Designing an Antibody Fv Against ExbD

A binder at this site on ExbD, a biopolymer transporter protein from Burkholderiales, faces a chemically mixed surface. A helix presents aromatic and aliphatic side chains alongside charged ones, while the neighbouring loop and strands expose backbone groups. The problem is to cover the nonpolar parts without leaving the polar ones short of partners. All structures and binding effects described here are predicted by computation, not measured in a laboratory.

Target sequence: MAQGVKVDLPQAKALNEDKPPIAVSFARDGKAYVGKTAVDATQLLPAIEREASGDRTRRVEIRGDKALAYGRVIEAMGEISAAGYGRIALVSEPPGGQ

Starting design: VH: EVQLVESGGGLVQPGRSLRLSCTTSGFTFSTKPISWFRQAPGKGLEWVGFILPKAVDGTAEYAAFVKGRFTISRDDSRSIAYLQMTSLKPEDTAVYYCSRLDLKKEPKEYWGQGTLVTVSS VL: DILMTQTPLSLSVTPGQPASISCKSSQSLVDSNGYTLLYWYLQKPGQSPQLLIYEVSNRASGVPERFSGSGSGTDFTLKIRRVEAEDVGVYYCMQGSLITHTFGQGTKVEIK

The predicted pose of the binder on its target:
Amino acid sequence: MAQGVKVDLPQAKALNEDKPPIAVSFARDGKAYVGKTAVDATQLLPAIEREASGDRTRRVEIRGDKALAYGRVIEAMGEISAAGYGRIALVSEPPGGQ
Amino acid sequence: EVQLVESGGGLVQPGRSLRLSCTTSGFTFSTKPISWFRQAPGKGLEWVGFILPKAVDGTAEYAAFVKGRFTISRDDSRSIAYLQMTSLKPEDTAVYYCSRLDLKKEPKEYWGQGTLVTVSS
Amino acid sequence: DILMTQTPLSLSVTPGQPASISCKSSQSLVDSNGYTLLYWYLQKPGQSPQLLIYEVSNRASGVPERFSGSGSGTDFTLKIRRVEAEDVGVYYCMQGSLITHTFGQGTKVEIK
Repeated sequence: MAQGVKVDLPQAKALNEDKPPIAVSFARDGKAYVGKTAVDATQLLPAIEREASGDRTRRVEIRGDKALAYGRVIEAMGEISAAGYGRIALVSEPPGGQ
Repeated sequence: EVQLVESGGGLVQPGRSLRLSCTTSGFTFSTKPISWFRQAPGKGLEWVGFILPKAVDGTAEYAAFVKGRFTISRDDSRSIAYLQMTSLKPEDTAVYYCSRLDLKKEPKEYWGQGTLVTVSS
Repeated sequence: DILMTQTPLSLSVTPGQPASISCKSSQSLVDSNGYTLLYWYLQKPGQSPQLLIYEVSNRASGVPERFSGSGSGTDFTLKIRRVEAEDVGVYYCMQGSLITHTFGQGTKVEIK
């Protein structure tokens, strides 16, 4: 059973290094961003799907001020979860600028 | 049908602790935030806190008047949320409600019937 | 903490007459995305609270058209165009952010 040696090396270590999360953020003007791409509400999920390239095990991070509307966070989470993404995190960002 | 049922209320002396349970059924508990509210007899509603699903980091937030004394937790395997209350004061006397709130688009709100906590000598 | 102040705290209304309830917040309720975090609830006697209005002016499902909400920033109003007997109860405004939720003191509405 020599095949066990080849399987243990690089693949075992790679299991601990997930791809970067798919970042979703909201700007003050009501636009969302998926990574660097500005999207409106109808394009949010399509942009996440494109960034994931069919891999729904990817982590999705919803980034924004903790003063965000509770209902808007729940709405976004519901849409992303309904599409099959089971790893969703809320990550605070400092308000404002560059 | 969606149900939330609070339990664990009763008479307790000041300075003591009490744990309330929110037993749920009829929905996928692990994906929903759970909120706790209270209402002193003859008084207005007060938000106590909420806990987010673990998929959304599982963070709990609290009203200032209970921070450091109350802890919200969840057991997704049993579909139960908890409110652990410590250092109880007479001002904590209230009917305690758990709720599943959705405050946006087709909001659906489900509230329990409440459980009374009386803090008195 | 954000303070929410309702006026009046009590209203006695003849059926068919209008009612108006004011809610003021100690700071702007506009979030970083431009949404305004103001909600209205009714607690009828012996019942759990129910949502009437979300995000200032949107009626929740099943809420009659006689209820309307308005306002911006820190000043908000709930109006009942023609009060009916089933509108009796305590009305609360609430702010709903991820940091905290805060209720006003409540406005008790009674029928004369």

Numbering runs sequentially along each chain rather than following an antibody scheme. Binder residues are marked VH or VL, and unmarked residues belong to the target.

In the starting model, VH meets the helix at Tyr70, Ile74, Glu75 and Met77 and reaches a strand at Ile88. VL covers the loop from Lys66 to Ala69, the start of the helix, and the region around Phe26. Each variant is built from the working design, the best obtained so far, and compared with it.

(1) For VL N33M with VL I99Q, the predicted affinity is improved. In CDR-L1, VL Asn33 lies against Phe26, whereas the longer, nonpolar methionine also reaches Gly30, Lys31 and Ala32. In CDR-L3, VL Gln99 keeps the isoleucine's packing against Lys66 and adds a hydrogen bond between their backbones. Nearby, VL Leu98 gains contact with Lys66 and VL Ser32 packs against Arg28, while VH Leu52 meets Met77. Either replacement could be responsible, and both enter the working design.

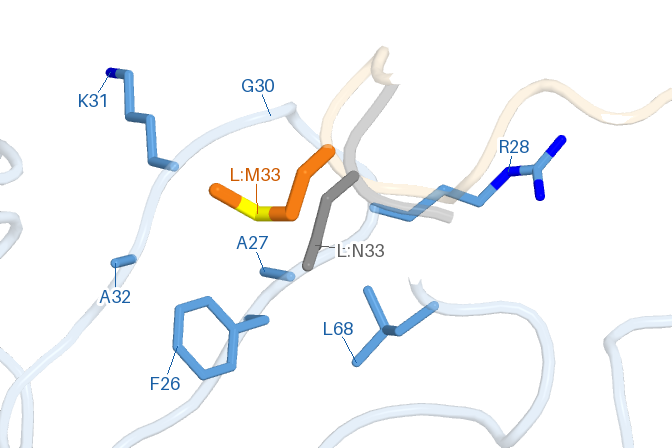
VL N33M near Phe26, Gly30, Lys31 and Ala32, with the old side chain in gray, the new one in orange and target residues in blue. These views use one predicted model apiece and draw its polar contacts as dashes; a bond that most other predictions lack is treated as absent in the text.

(2) In summary, VL H101L is a predicted setback. VL His101, in CDR-L3, rests against Tyr70 at the start of the helix. Leucine has neither its flat ring nor its polar nitrogens, and one or both may matter beside a tyrosine. The variant cannot be placed reliably on the target, so its contacts are unknown. Histidine stays.

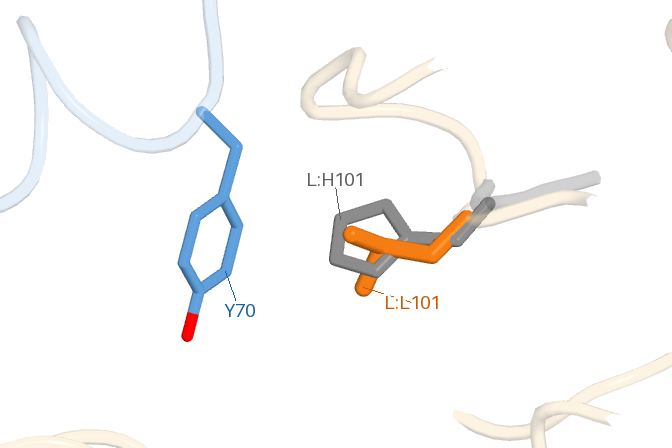
VL H101L beside Tyr70.

(3) Introducing VH L101I and VL S32R sharply lowers the predicted affinity. In the working design, the backbone of VH Leu101 in CDR-H3 hydrogen-bonds to Tyr70, and VL Ser32 in CDR-L1 packs against Arg28. No dependable model of the new complex emerges. A long, positive side chain next to Arg28 could cause crowding or repulsion, but the two effects of the pair cannot be separated here. Neither replacement is kept.

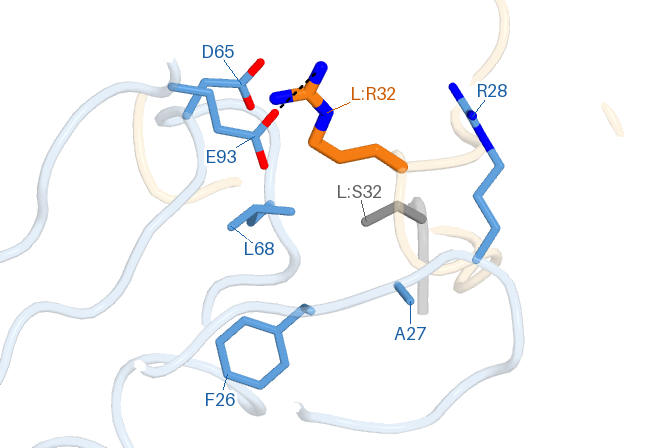
VL S32R near Phe26, Arg28, Asp65 and Leu68.

(4) The VL S32G variant, built from the working design, is predicted to be the weaker binder. Glycine removes the small side chain next to Arg28 and makes the backbone more flexible, and the binding geometry becomes uncertain. Together with the arginine variant, this suggests that the position suits a small residue that still offers some packing. Serine remains.

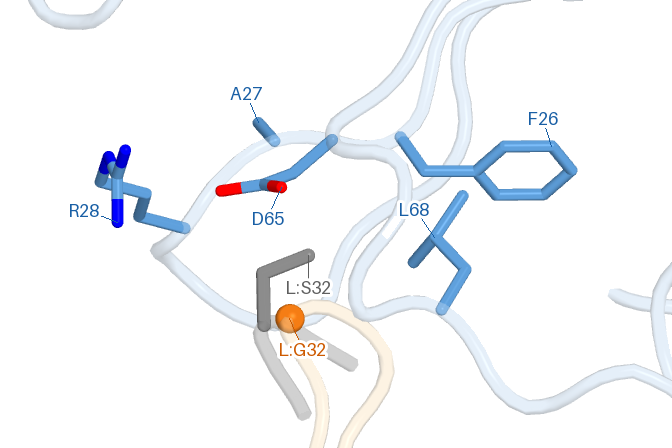
VL S32G near Phe26, Arg28 and Leu68.

(5) Think of VL S97K as a large downgrade to predicted binding. VL Ser97 sits against Ala67, in the stretch of CDR-L3 that runs along the target loop. Lysine may be too long for this close approach, and it brings a positive charge near Lys66. With no trustworthy model of the complex, both explanations are inferences. The replacement is dropped.

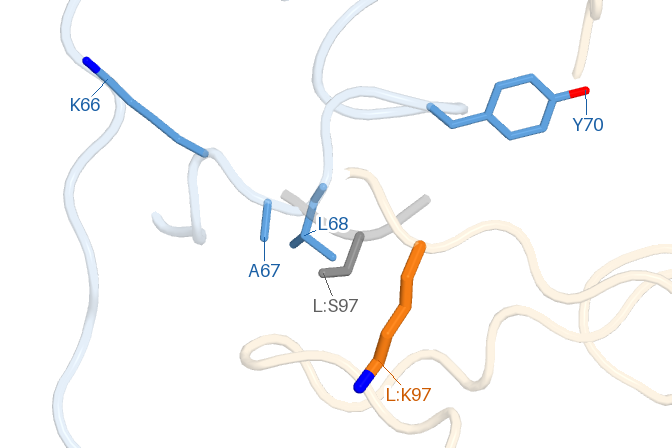
VL S97K beside the segment containing Lys66, Ala67, Leu68 and Tyr70.

(6) With VH D102F, the predicted affinity is severely compromised. VH Asp102, in CDR-H3, only grazes Tyr70, Gly71 and Ile74, and the phenylalanine variant has no well-defined bound position. Slight contact need not mean spare room: the ring may not fit against the helix, or the aspartate may help to shape its own loop. Aspartate is retained.

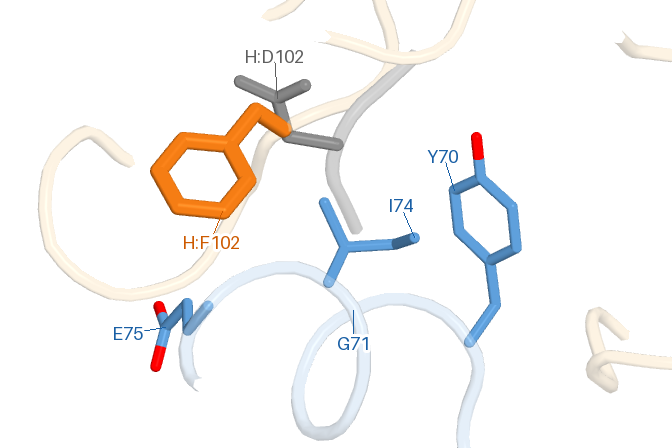
VH D102F facing Tyr70, Gly71, Ile74 and Glu75.

(7) Taken together, VH P33S and VL E55R are a major predicted setback. VH Pro33, in CDR-H1, packs against Tyr70 and Ile74, while VL Glu55, in CDR-L2, forms a salt bridge with Arg72. Serine offers less nonpolar surface, and arginine puts a like charge where an opposite one was. Either could explain the result, and the new contacts cannot be modelled reliably. Both are discarded.

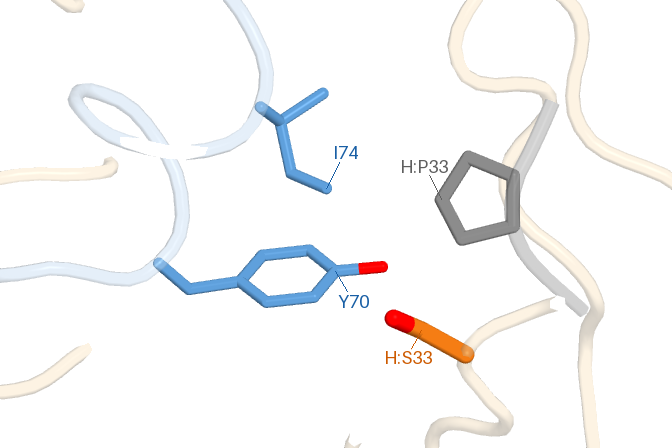
VH P33S beside Tyr70 and Ile74.

(8) Introducing VH L101I and VL L37G leaves the predicted affinity about the same. VH Ile101 loses the backbone hydrogen bond to Tyr70 and merely brushes Tyr70, Ile74 and Glu75. In CDR-L1, VL Gly37 scarcely reaches Ala69, against which the leucine packs.

The interface also shifts elsewhere. VH Thr31 gains Ser81, VH Leu103 trades Tyr70 for Gly71, VH Pro33 loses Tyr70, VL Met33 loses Gly30, and VH Asp102 comes close to the like-charged Glu75. Gains and losses may cancel, and the working design stands. That VH L101I is tolerated here points toward VL S32R as the difficulty in variant 3, without proving it.

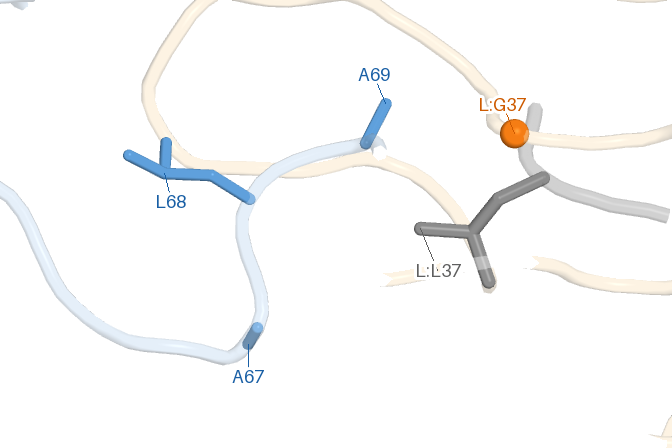
VL L37G near Ala67, Leu68 and Ala69.

(9) Built on the working design, the VL Q99V variant is expected to bind more weakly. VL Gln99 packs against Lys66 and bonds to its backbone, whereas the valine variant gives no reliable arrangement. Valine, like the original isoleucine, branches close to the main chain, which may disfavor the conformation needed for that bond. Glutamine is kept.

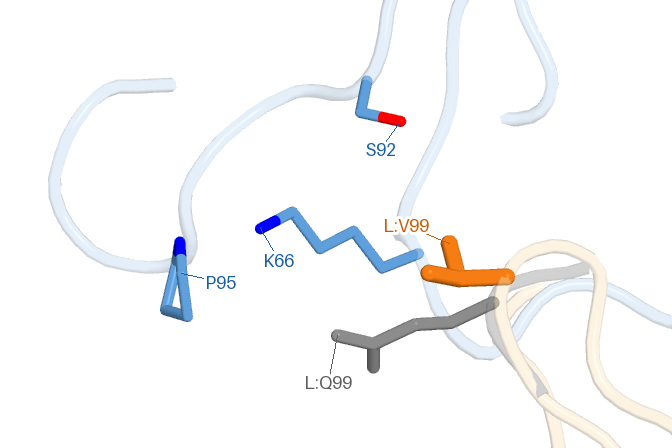
VL Q99V near Lys66, Ser92 and Pro95.

(10) Think of VL H101Q as a downgrade to predicted binding. Glutamine preserves some of histidine's capacity for hydrogen bonding but lacks the ring that lies against Tyr70, and the model of the complex is again uncertain. Since a nonpolar and a polar substitute both fare worse, the ring's shape is probably important. VL His101 stays.

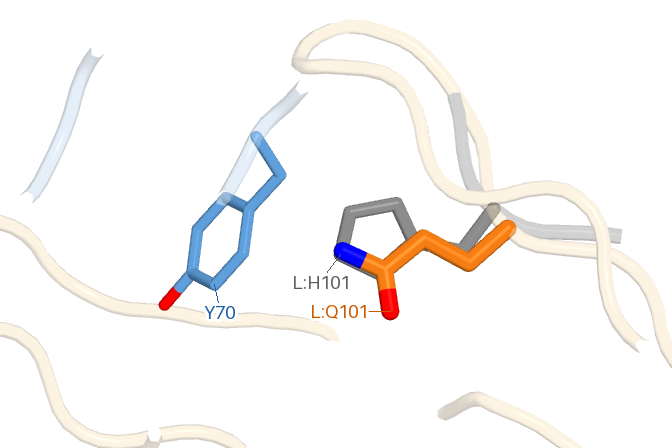
VL H101Q beside Tyr70.

(11) With VL G96A, the predicted affinity is greatly improved. Both glycine and alanine at this CDR-L3 position form a backbone-to-backbone hydrogen bond with Tyr70, so the contacts do not explain the gain. Alanine permits fewer backbone conformations and may hold the loop in its binding shape, or its methyl group may fill a small gap. VL Ala96 joins the working design.

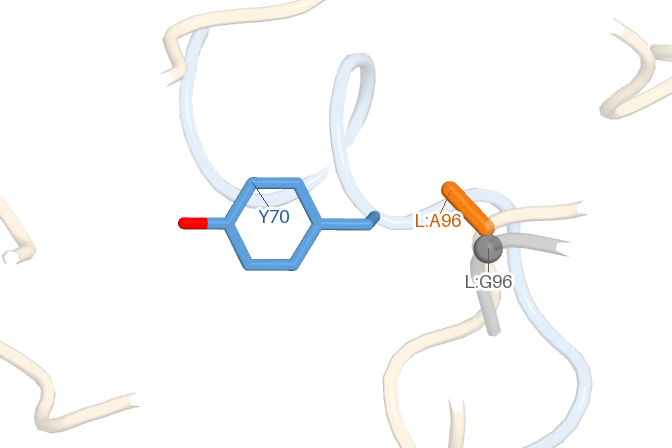
VL G96A beside Tyr70.

(12) In summary, VL L37A is a predicted improvement. Alanine packs against Ala69 just as leucine does, and no new contact accounts for the difference. A methyl group may let the target loop settle closer while preserving the contact that glycine nearly loses in variant 8, although that variant also carries a second replacement. VL Ala37 is carried forward.

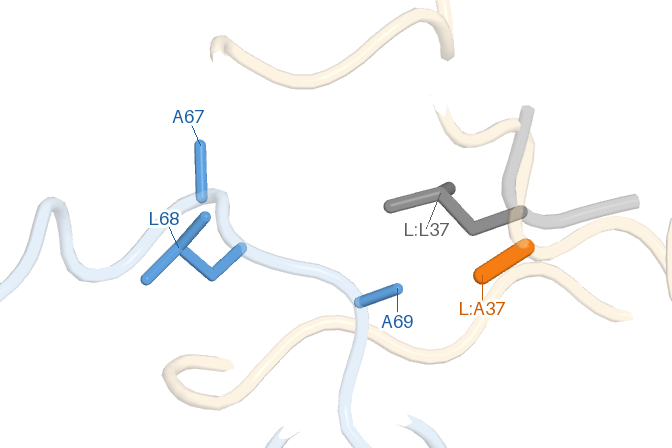
VL L37A near Ala67, Leu68 and Ala69.

(13) Introducing VH P33F greatly lowers the predicted affinity. In the current working design, VH Pro33 packs against Ile74. Phenylalanine extends this contact to Tyr70 and Met77, but VH Pro53 loses Met77 and VH Lys104 loses Glu75. The large ring probably pushes neighbouring loops off the helix, so a residue can touch more of the target while the interface as a whole suffers. Proline remains.

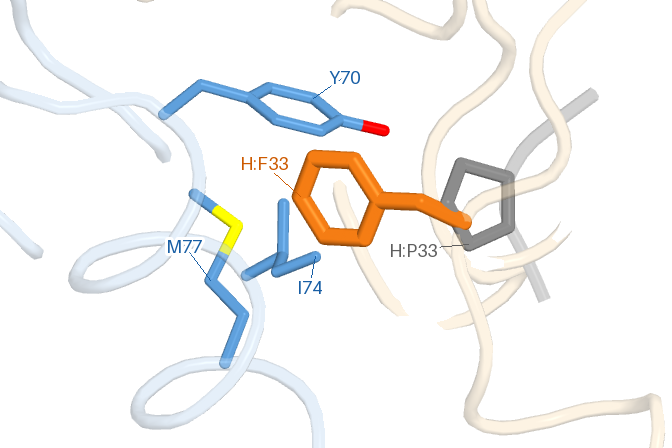
VH P33F facing Tyr70, Ile74 and Met77.

(14) The variant combining VH P33F and VL S97T is predicted to be a much weaker binder than the working design. VH Phe33 again spans Tyr70, Ile74 and Met77, and VH Pro53 again loses Met77. VL Thr97 keeps the serine's contact with Ala67 and adds a hydrogen bond to the Lys66 backbone. The phenylalanine, harmful on its own, is the likely cause, and the added bond does not compensate. Neither is adopted.

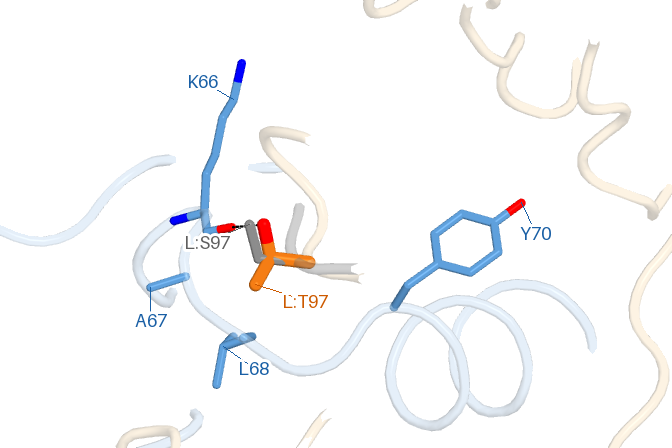
VL S97T near Lys66, Ala67 and Leu68.

(15) Think of VL S97T alone as neutral for predicted binding. Threonine packs against Ala67 as serine does, and the bond to Lys66 does not reappear. The position seems to accept an extra methyl group, though not the length or charge of lysine. This supports attributing the previous loss to VH P33F. Serine is retained.

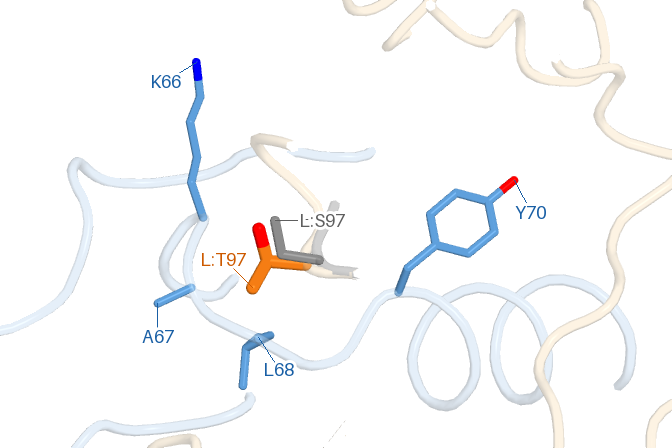
VL S97T beside Lys66, Ala67, Leu68 and Tyr70.

(16) For VH P33F with VH P53F, the predicted affinity is badly compromised. VH Phe33 contacts Met77 as well as Ile74. In CDR-H2, VH Phe53 keeps the proline's contact with Met77 and extends to Ser81 and Ile88, while VH Leu103 gains Gly71. This broader coverage does not rescue a design carrying VH Phe33, and the effect of VH P53F alone is unknown. Both prolines stay.

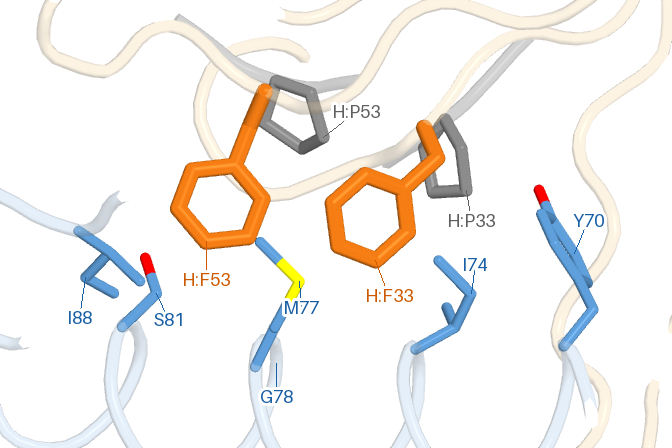
VH P33F and VH P53F near Ile74, Met77, Ser81 and Ile88.

(17) Taken together, VH K32Y and VL S97T are a neutral change in predicted binding. Neither lysine nor tyrosine at VH position 32, in CDR-H1, makes lasting contact with the target, and VL Thr97 still rests on Ala67. VH Pro53 loses Met77 without evident cost, so that loss alone probably does not explain the effect of VH P33F. The working design is unchanged.

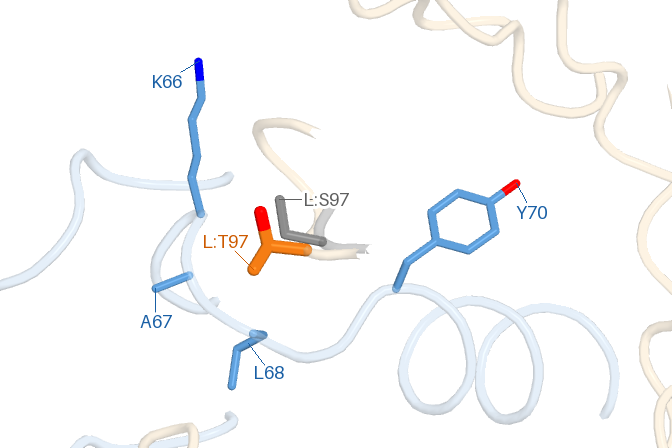
VL S97T near Lys66, Ala67 and Tyr70.

(18) Introducing VH F50W keeps the predicted affinity about where it is. Both aromatic side chains at this CDR-H2 position pack against Tyr70, and with tryptophan VH Leu52 also meets Met77. The position appears to have room for a larger ring but to gain little from it. Phenylalanine is kept.

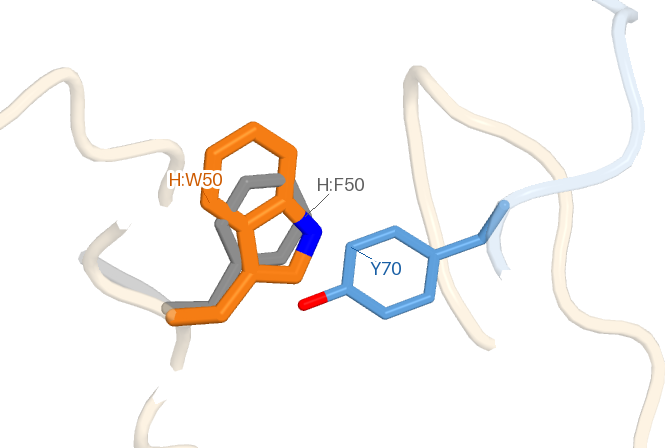
VH F50W beside Tyr70.

The best design overall is variant 12, which carries VL N33M, L37A, G96A and I99Q with VH unchanged. It is predicted to bind much better than the starting design, and its interface is modelled with moderate confidence.

Final design: VH: EVQLVESGGGLVQPGRSLRLSCTTSGFTFSTKPISWFRQAPGKGLEWVGFILPKAVDGTAEYAAFVKGRFTISRDDSRSIAYLQMTSLKPEDTAVYYCSRLDLKKEPKEYWGQGTLVTVSS VL: DILMTQTPLSLSVTPGQPASISCKSSQSLVDSMGYTALYWYLQKPGQSPQLLIYEVSNRASGVPERFSGSGSGTDFTLKIRRVEAEDVGVYYCMQASLQTHTFGQGTKVEIK

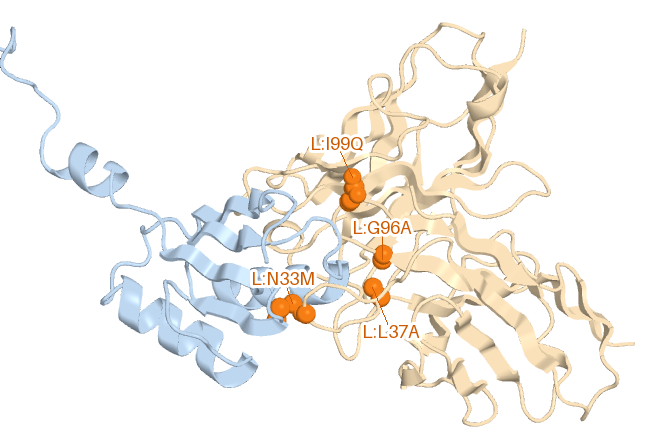
The whole final complex, with the target in pale blue, the binder in pale orange and the side chains that differ from the start as orange spheres.

The predictions favor a binder organized around Tyr70 and the loop before it. Tyr70 is enclosed by VH Phe50, VH Leu103, VL Leu98 and VL His101, with a ring preferred at VL position 101 and either phenylalanine or tryptophan accepted at VH position 50. CDR-L3 bonds to the target backbone at Lys66, Leu68 and Tyr70, and VL Asp31 bonds to that of Ala69. Small side chains suit this close approach: alanine at VL positions 37 and 96, and serine or threonine at VL position 97.

Around this centre, the favored design has glutamine at VL position 99 against Lys66, methionine at VL position 33 across Phe26 and the adjacent strand, and serine at VL position 32 beside Arg28. VL Glu55 pairs with Arg72, and VH Lys104 lies against Glu75. Compact nonpolar residues, VH Pro33, Pro53 and Val56, cover Ile74, Met77 and the strand around Ile88.

The predictions disfavor a bulky ring at VH position 33 or 102, lysine at VL position 97, valine at VL position 99 and glycine at VL position 32. Arginine facing Arg28 or Arg72 is also suspect, although each appears only alongside another replacement. In these models, a close fit along the target backbone counts for more than added bulk against the helix.